# An antibody Fv against a single-stranded DNA-binding protein

We began with an antibody Fv modelled against a plasmid-derived single-stranded DNA-binding protein from Alphaproteobacteria. All structures and binding outcomes here were computed, not measured.

Target: MRSVNRHTLLGHVGNIIPFENVLKVNIATNREWQADGERKSATDWVQVTILDKKQAEWIEEHVGQGDLVYVESRISNSSYERDGERVYATDVIAQLFNLVSKKVA

Starting design: VH: QVQLVQSGAEVKKPGASVKVSCKASGYTGPLAFDHWVRQAPGQGLEWMGRIFPEDGETKYAPRLQDRVTMTRDTSTSTVYMELSSLRSEDTAVYYCARSIISANEPMGYWGQGTTVTVSS VL: DVVMTQSPLSLPVTLGQPASISCKSSQSFKDSYSKHLYNWFQQRPGQSPRRLIYEASKRDSGVPDRFSGSGSGTDFTLKISRVEAEDVGVYYCMQLLKSLSTFGQGTRLEIK

This is the structural model for those sequences.
């Protein structure tokens, strides 16, 4: 039996943060809904971790803030203790990272 | 608490090898790097290299790359640093240090240090 | 190789007075990356090193607000606004670059 663990994004790059030889890429997506008879909107930010070194190097070279990207990821939980409390984090780990279009000036 | 516990002190003769272990606990997840740093008596810190325990990828300081090997055992959450062809100049305290990517904590956790003495 | 140069190497300070430690990198990095690469560590006598500052200016958990970091490009500074007895030790700057990492020589802070 095969498992499925897939998260997908189509969104705009915020900042690209190096962490040693990996990258963290913050991606904005917009959503809209109705509440109290009004249209509401919000921006959701997701940080994607790029572990593949060749992919990280390519992103550093070709991807900038505001660019539109499509990402497929796997999601994994991690935890660690800080100040006596167990802290949980959700890791969004890229498997596919495609530049869809460059930001238009 | 994230803890790094290192193996005990070693006394070696020139030309021998030493293998120091560093057992990590308190972090569950795939996104950590482990570094090795040494400090000779009265001297500053010298970065030796790092390993990514998830896949075993390593990077070593150029001055040491011919003599250092870093490995891991994921089943015990332990990383190892082996230094061969020991010289008296390798007498130092050897530290492991952990970066946790998801916590944004570069080298945020350090082991207690392992003293290696190289003498004839 | 990147060389990290600290000054001063010895820093005697009167209790309650400010202290400042400079760190310079021999190699510049892309401006958008530079702050993410620089860290400050404290080593108290007889102890393992401890991270104080990451990303050039962010204090680690449990680090008092009298410690601050700043800088950009190749020039970085650690400041202590009012030195306390517990601040005695050696301070190291470090860059964490994906290919190589290096420490400064260290600055020994002592109470005079």
């Amino acid at each position: 039996m095969r498992s499925v663990n897939r998260h997908t994004l189509l969104g705009h790059v915020g900042n690209i943060i190096p962490f040693e030889n990996v990258l963290k890429v913050n991606i904005a997506t917009n959503r809209e809904w109705q509440a109290d008879g009004e249209r509401k909107s919000a921006t959701d930010w997701v940080q994607v971790t790029i572990l593949d070194k060749k992919q990280a190097e390519w992103i550093e070279e070709h991807v900038g803030q505001g660019d539109l990207v499509y990402v497929e990821s796997r999601i994994s939980n991690s935890s660690y203790e800080r100040d006596g409390e167990r802290v949980y984090a959700t890791d969004v780990i890229a498997q596919l990272f495609n530049l869809v279009s460059k930001k238009v000036a | 608490q994230v803890q790094l516990v290192q193996s005990g002190a070693e006394v070696k003769k020139p030309g021998a090898s030493v293998k120091v272990s560093c057992k990590a606990s308190g972090y569950t997840g795939p996104l950590a790097f482990d570094h090795w740093v040494r400090q000779a008596p009265g001297q500053g810190l010298e970065w030796m290299g790092r390993i990514f325990p998830e896949d075993g990828e390593t990077k070593y300081a150029p001055r040491l790359q011919d003599r250092v090997t870093m490995t891991r055992d994921t089943s015990t959450s332990t990383v190892y640093m082996e230094l061969s062809s020991l010289r008296s100049e390798d007498t130092a305290v050897y530290y492991c240090a952990r970066s946790i990517i998801s916590a944004n904590e570069p080298m945020g956790y350090w082991g207690q240090g392992t003293t290696v003495t190289v003498s004839s | 190789d990147v060389v990290m140069t600290q000054s001063p190497l010895s820093l005697p300070v009167t209790l309650g007075q400010p202290a400042s430690i400079s760190c310079k990198s021999s190699q510049s990095f892309k401006d958008s990356y530079s702050k993410h690469l620089y860290n400050w560590f404290q080593q108290r006598p007889g102890q393992s090193p401890r991270r104080l500052i990451y990303e050039a200016s962010k204090r680690d958990s449990g680090v008092p607000d009298r410690f601050s970091g700043s800088g950009s490009g190749t020039d970085f500074t650690l400041k202590i606004s009012r030195v306390e007895a517990e601040d005695v030790g050696v301070y190291y700057c470090m860059q964490l670059l994906k290919s190589l990492s290096t420490f400064g020589q260290g600055t020994r802070l002592e109470i005079k």

Binder residues carry HC (heavy chain) or LC (light chain), and all others belong to the target. Numbering runs sequentially along each chain.

HC CDR3 lay across the target's strands, touching Phe19, Val22 and Tyr80, while HC CDR1 paired backbone to backbone with Ser79 and Glu81. LC CDR1 rested on Ile17 and Pro18, and salt bridges tied the Fv to Lys53, Glu60 and Arg82.

## Around target Glu20 and Tyr80

Trial 1 was HC p.Ser99Arg + LC p.His36Leu. The serine had touched Phe19 and hydrogen-bonded to Glu20; the histidine had rested on Ile17. With this pair, predicted binding weakened. Leucine kept Ile17 and arginine formed a salt bridge with Glu20, but HC positions 99 and 106 both lost Phe19, suggesting crowding.

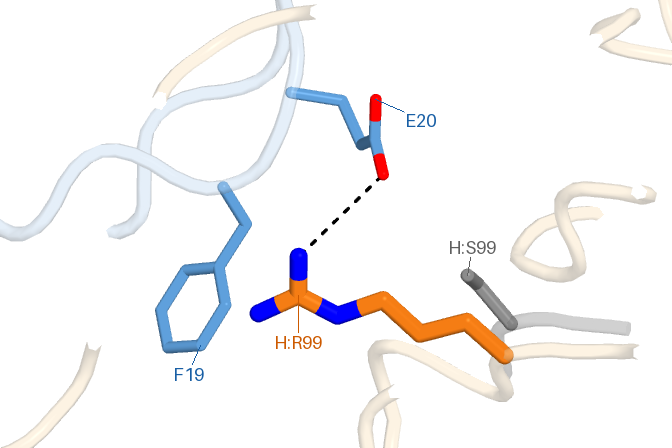
HC p.Ser99Arg beside target Phe19 and Glu20, with the old side chain gray, the new one orange and target residues blue. Each close-up shows one of several predicted models, with close polar atoms joined by dashes; only those that persist from model to model count as bonds in the text.

Trial 2, HC p.Thr28His + LC p.Lys98Tyr, replaced a threonine backbone-bonded to Ser79 and a lysine paired with Glu60. Predicted affinity came out roughly flat. Histidine kept the backbone bond, which needs no particular side chain. Tyrosine only grazed Glu20 and Asn21, but a new hydrogen bond from HC Arg50 to Asn21 may have offset the lost bridge.

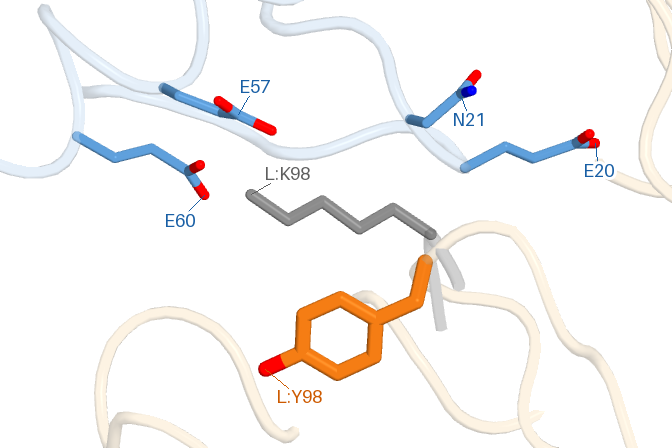
LC p.Lys98Tyr with target Glu20, Asn21 and Glu60.

Trial 3, HC p.His35Asn + HC p.Ser102Tyr, changed hydrogen-bond partners of Glu20 and Ser78, respectively. Incorporating them was expected to reduce affinity. Asparagine still reached Glu20, while tyrosine gave up Ser78, touched Ala89 and bonded to Lys24 through its backbone. HC Ala103 lost Tyr80, perhaps displaced by the neighbouring ring.

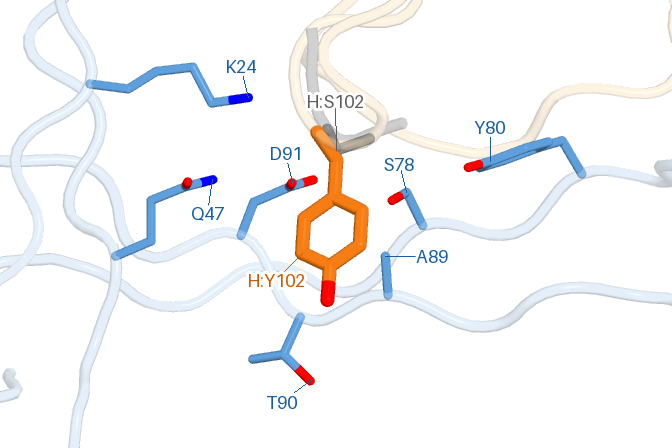
HC p.Ser102Tyr among target Lys24, Ser78, Tyr80 and Ala89.

Trial 4 combined HC p.Ile100Trp + HC p.Glu105Arg + LC p.Lys98Tyr, at residues that had engaged Tyr80, Arg82 and Glu60. With these, computed binding weakened sharply, and the Fv could not be placed reliably. Since the tyrosine had been tolerated earlier, tryptophan's bulk or repulsion from Arg82 seemed likelier causes.

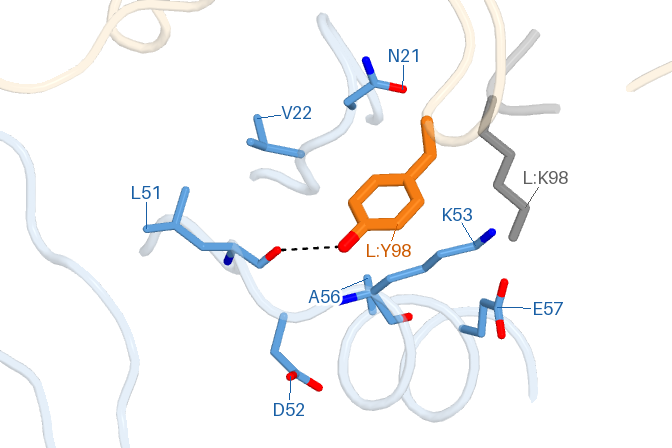
LC p.Lys98Tyr with target Asn21, Val22, Leu51 and Lys53.

Trial 5 was HC p.Phe33Thr + HC p.Ser99His + LC p.Tyr33Leu. The phenylalanine had covered Glu20 and Val22, the serine Phe19 and Glu20, and the tyrosine Pro18. Predicted affinity registered far lower. No trustworthy pose emerged, so blaming the two lost rings or the enlarged serine position remained guesswork.

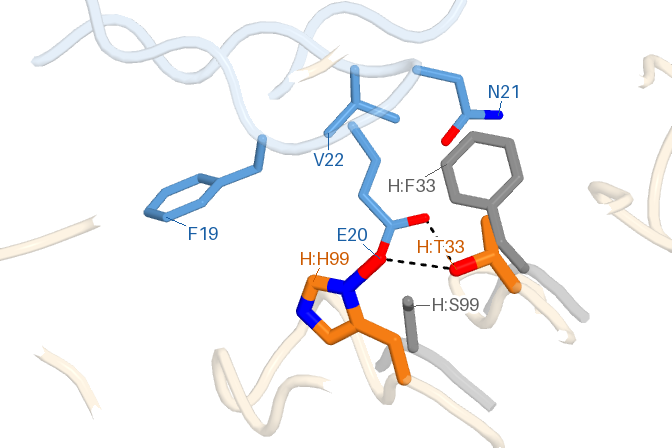
HC p.Phe33Thr + HC p.Ser99His beside target Phe19 through Val22.

## The flanks at target Leu51 and Pro18, and the strands between

Trial 6, still on the starting design, was HC p.Phe52Leu + HC p.Ile100Leu. The phenylalanine had brushed Lys53, and the isoleucine had leaned on Tyr80. With both leucines, modelled binding improved, and this became the working design. HC Leu52 skimmed Leu51 and HC Leu100 kept Tyr80. HC Pro30 gained Ser76 and Ile93, and HC Arg50 bonded to Asn21, so the loops may have settled more snugly.

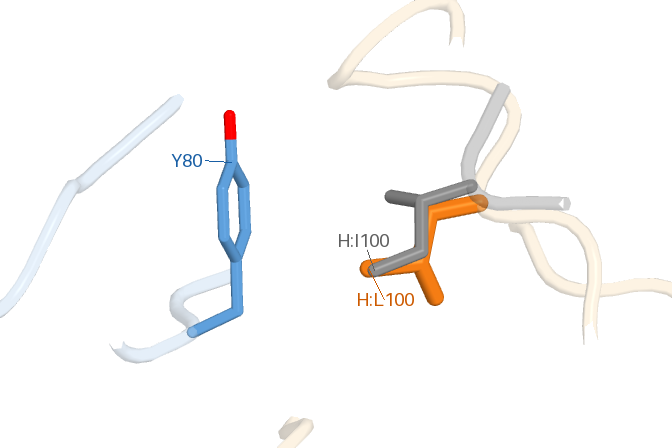
HC p.Ile100Leu beside target Tyr80.

Trial 7 brought HC p.Pro53Leu + HC p.Glu57Asp + LC p.His36Tyr. The proline had no lasting contact, the glutamate paired with Lys53, and the histidine by then sat on Pro18. Incorporating these was predicted to boost affinity, and all three were carried forward. Leucine stayed off the target, aspartate kept the bridge, and tyrosine spanned Ile17 and Pro18. That broader cover plausibly helped, although contacts also shifted elsewhere: HC Glu54 gained Leu51, while HC Pro30 lost its recent partners.

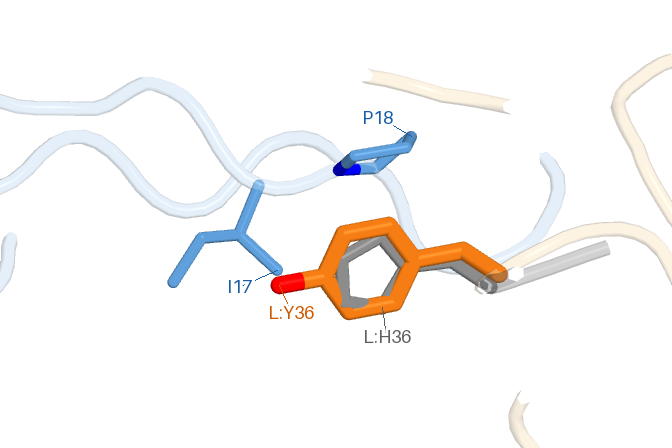
LC p.His36Tyr beside target Ile17 and Pro18.

Trial 8, HC p.Phe33Lys + HC p.Leu100Val, altered the ring over Glu20 and Val22 and the leucine on Tyr80. The affinity prediction went down. Valine retained Tyr80, but lysine traded the ring's packing for a hydrogen bond to Glu20's backbone, and LC Lys98 lost Glu20 and Glu60. The ring had probably helped seat this target loop.

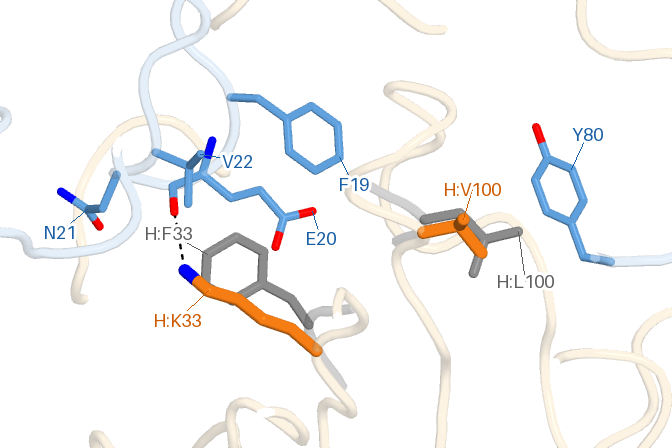
HC p.Phe33Lys + HC p.Leu100Val with target Glu20, Val22 and Tyr80.

Trial 9 was HC p.Ile101Met + LC p.Lys30Thr. The isoleucine had nestled against Phe19 and Val22, its backbone bonded to Lys24; the lysine had scarcely reached Glu60. Incorporating the pair reduced computed affinity. Methionine kept isoleucine's contacts and added packing against Lys24, while threonine held nothing steadily. The contacts offered no clear explanation.

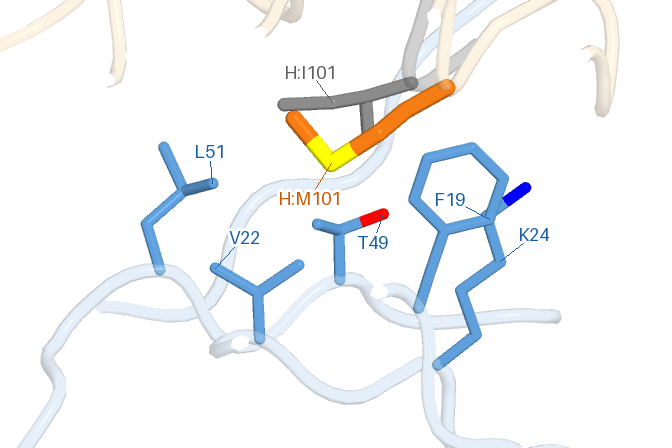
HC p.Ile101Met among target Phe19, Val22 and Lys24.

Trial 10 was HC p.Glu54Tyr + LC p.Tyr33Phe. The glutamate had touched Leu51 and paired with Arg74; the tyrosine had covered Pro18 and hydrogen-bonded to Glu60. With these, predicted binding held about steady, and neither was kept. Phenylalanine lay against Ile16, Pro18 and Glu60. HC Tyr54 kept only Leu51, and the backbone bonds to Ser79 and Glu81 disappeared, so gains and losses may have cancelled.

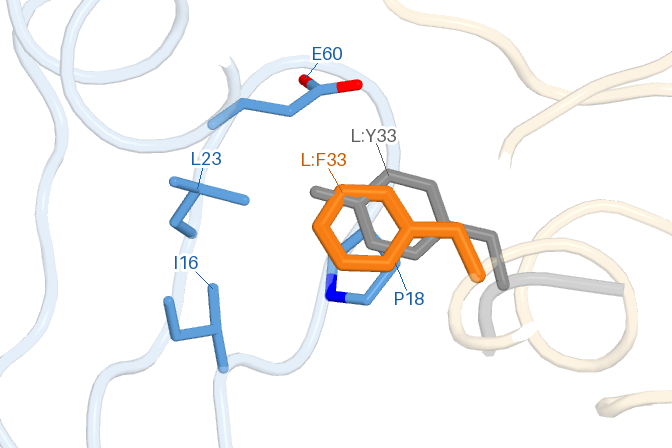
LC p.Tyr33Phe with target Ile16, Pro18, Leu23 and Glu60.

## The strands around target Asp91 and Phe19

Trial 11, HC p.Leu31Phe + HC p.Phe33Ser, replaced the leucine on Leu51, Asp91 and Ile93 and the ring on Glu20 and Val22. Predicted affinity came out far lower, with no dependable pose. Crowding at one position or a cavity at the other could have been responsible.

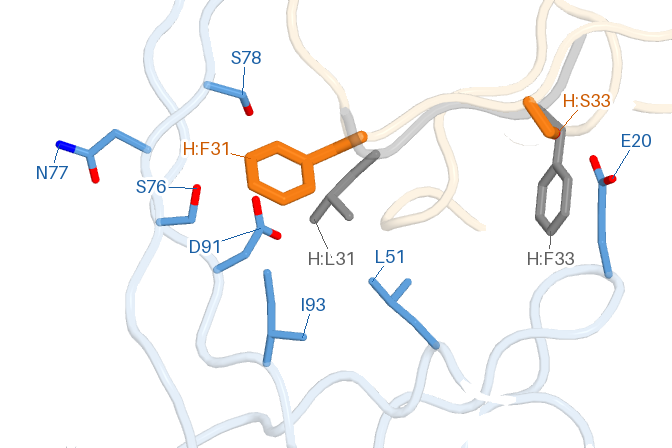
HC p.Leu31Phe + HC p.Phe33Ser laid onto the working design's pose, near target Glu20, Leu51, Asp91 and Ile93.

Trial 12 was HC p.Pro30Asp + LC p.Tyr33Phe. The proline no longer had a steady partner, and the tyrosine still met Pro18 and Glu60. Incorporating both raised expected affinity, and they joined the working design. Aspartate made no lasting contact, while phenylalanine touched Ile16, Pro18, Leu23 and Glu60. Dropping the hydroxyl may have suited this largely nonpolar patch, but neither substitution was tried alone.

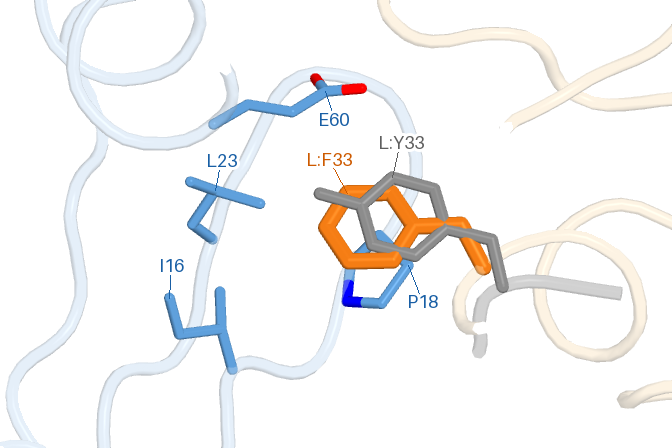
LC p.Tyr33Phe among target Ile16, Pro18, Leu23 and Glu60.

Trial 13, HC p.Ser99Ile + LC p.Tyr36Ile, changed the serine at Phe19 and Glu20 and the ring over Ile17 and Pro18. With these isoleucines, modelled binding weakened greatly. HC Ile99 touched Glu20 without a hydrogen bond, LC Ile36 lost steady contact, and HC Asp57's bridge to Lys53 broke. Putting hydrocarbon against a carboxylate while uncovering a nonpolar patch was probably costly.

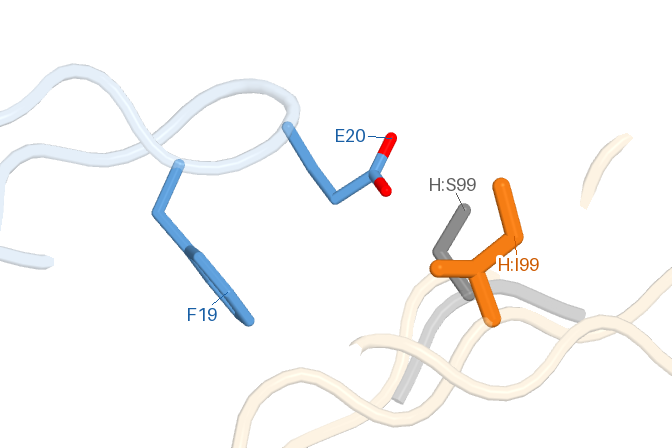
HC p.Ser99Ile beside target Phe19 and Glu20.

Trial 14 was HC p.His35Asn + HC p.Ser102Met. The histidine had hydrogen-bonded to Glu20, and the serine to Ser78 and Asp91. The affinity prediction dropped steeply. Asparagine now missed Glu20, and methionine lay against Ser78, Tyr80 and Ala89. Packing apparently could not repay the lost hydrogen bonds, though the same asparagine accompanied both replacements of this serine, leaving the blame unresolved.

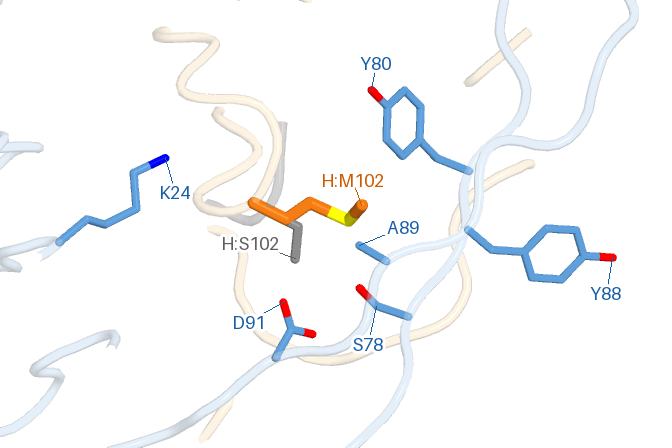
HC p.Ser102Met among target Ser78, Tyr80, Ala89 and Asp91.

Trial 15, HC p.Leu31Gln + LC p.Ser61Asp, replaced the leucine on Leu51, Asp91 and Ile93 and a serine just brushing Asp83. Incorporating them was predicted to reduce affinity. Glutamine hydrogen-bonded to Asp91 and aspartate paired with Arg82, but glutamine missed Leu51. The polar gains were perhaps worth less than leucine's hydrophobic fit.

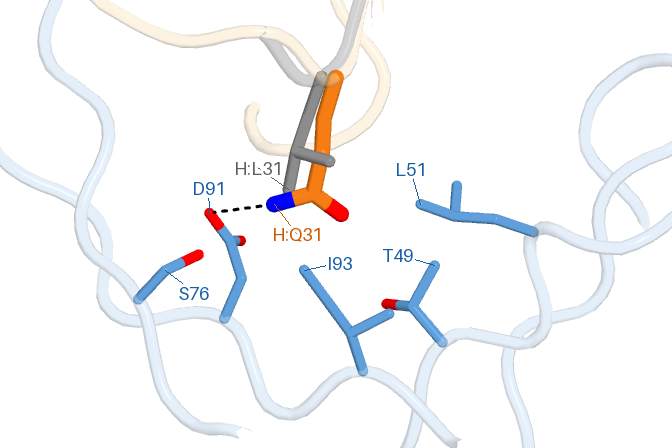
HC p.Leu31Gln among target Leu51, Asp91 and Ile93.

## The whole interface

The best design came from trial 12 and was predicted to bind far better than the start, with a confidently modelled interface. It carried HC p.Pro30Asp + HC p.Phe52Leu + HC p.Pro53Leu + HC p.Glu57Asp + HC p.Ile100Leu + LC p.Tyr33Phe + LC p.His36Tyr.

Final design: VH: QVQLVQSGAEVKKPGASVKVSCKASGYTGDLAFDHWVRQAPGQGLEWMGRILLEDGDTKYAPRLQDRVTMTRDTSTSTVYMELSSLRSEDTAVYYCARSLISANEPMGYWGQGTTVTVSS VL: DVVMTQSPLSLPVTLGQPASISCKSSQSFKDSFSKYLYNWFQQRPGQSPRRLIYEASKRDSGVPDRFSGSGSGTDFTLKISRVEAEDVGVYYCMQLLKSLSTFGQGTRLEIK

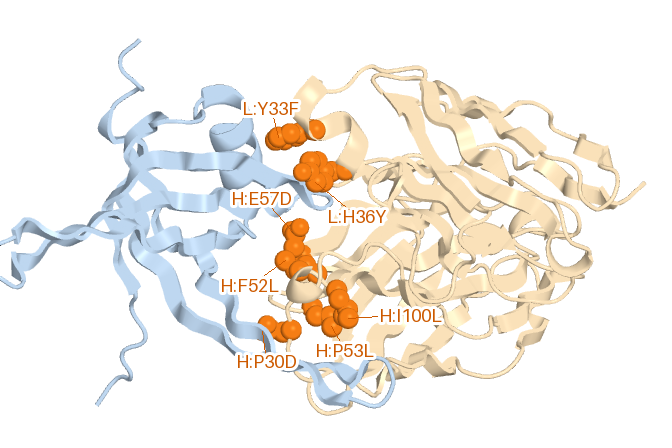
The whole final complex, with the target pale blue, the binder pale orange and side chains differing from the start as orange spheres.

So what did this target want? Substitutions always came in groups, so each preference is an inference. The predictions favored aromatic cover: HC Phe33 over Glu20 and Val22, and LC Phe33 and LC Tyr36 around Pro18. They favored medium aliphatic side chains, with HC Leu31 on Leu51 and Ile93, HC Leu100 on Tyr80, and HC Ile101 on Phe19 and Val22.

They also favored keeping HC His35 and HC Ser99 hydrogen-bonded to Glu20, and HC Ser102 to Ser78 and Asp91, with acids at HC positions 57 and 105 facing Lys53 and Arg82. They went against designs that enlarged those serines, removed the ring of HC Phe33, put positive charge beside Arg82, or traded hydrophobic packing for extra polar bonds.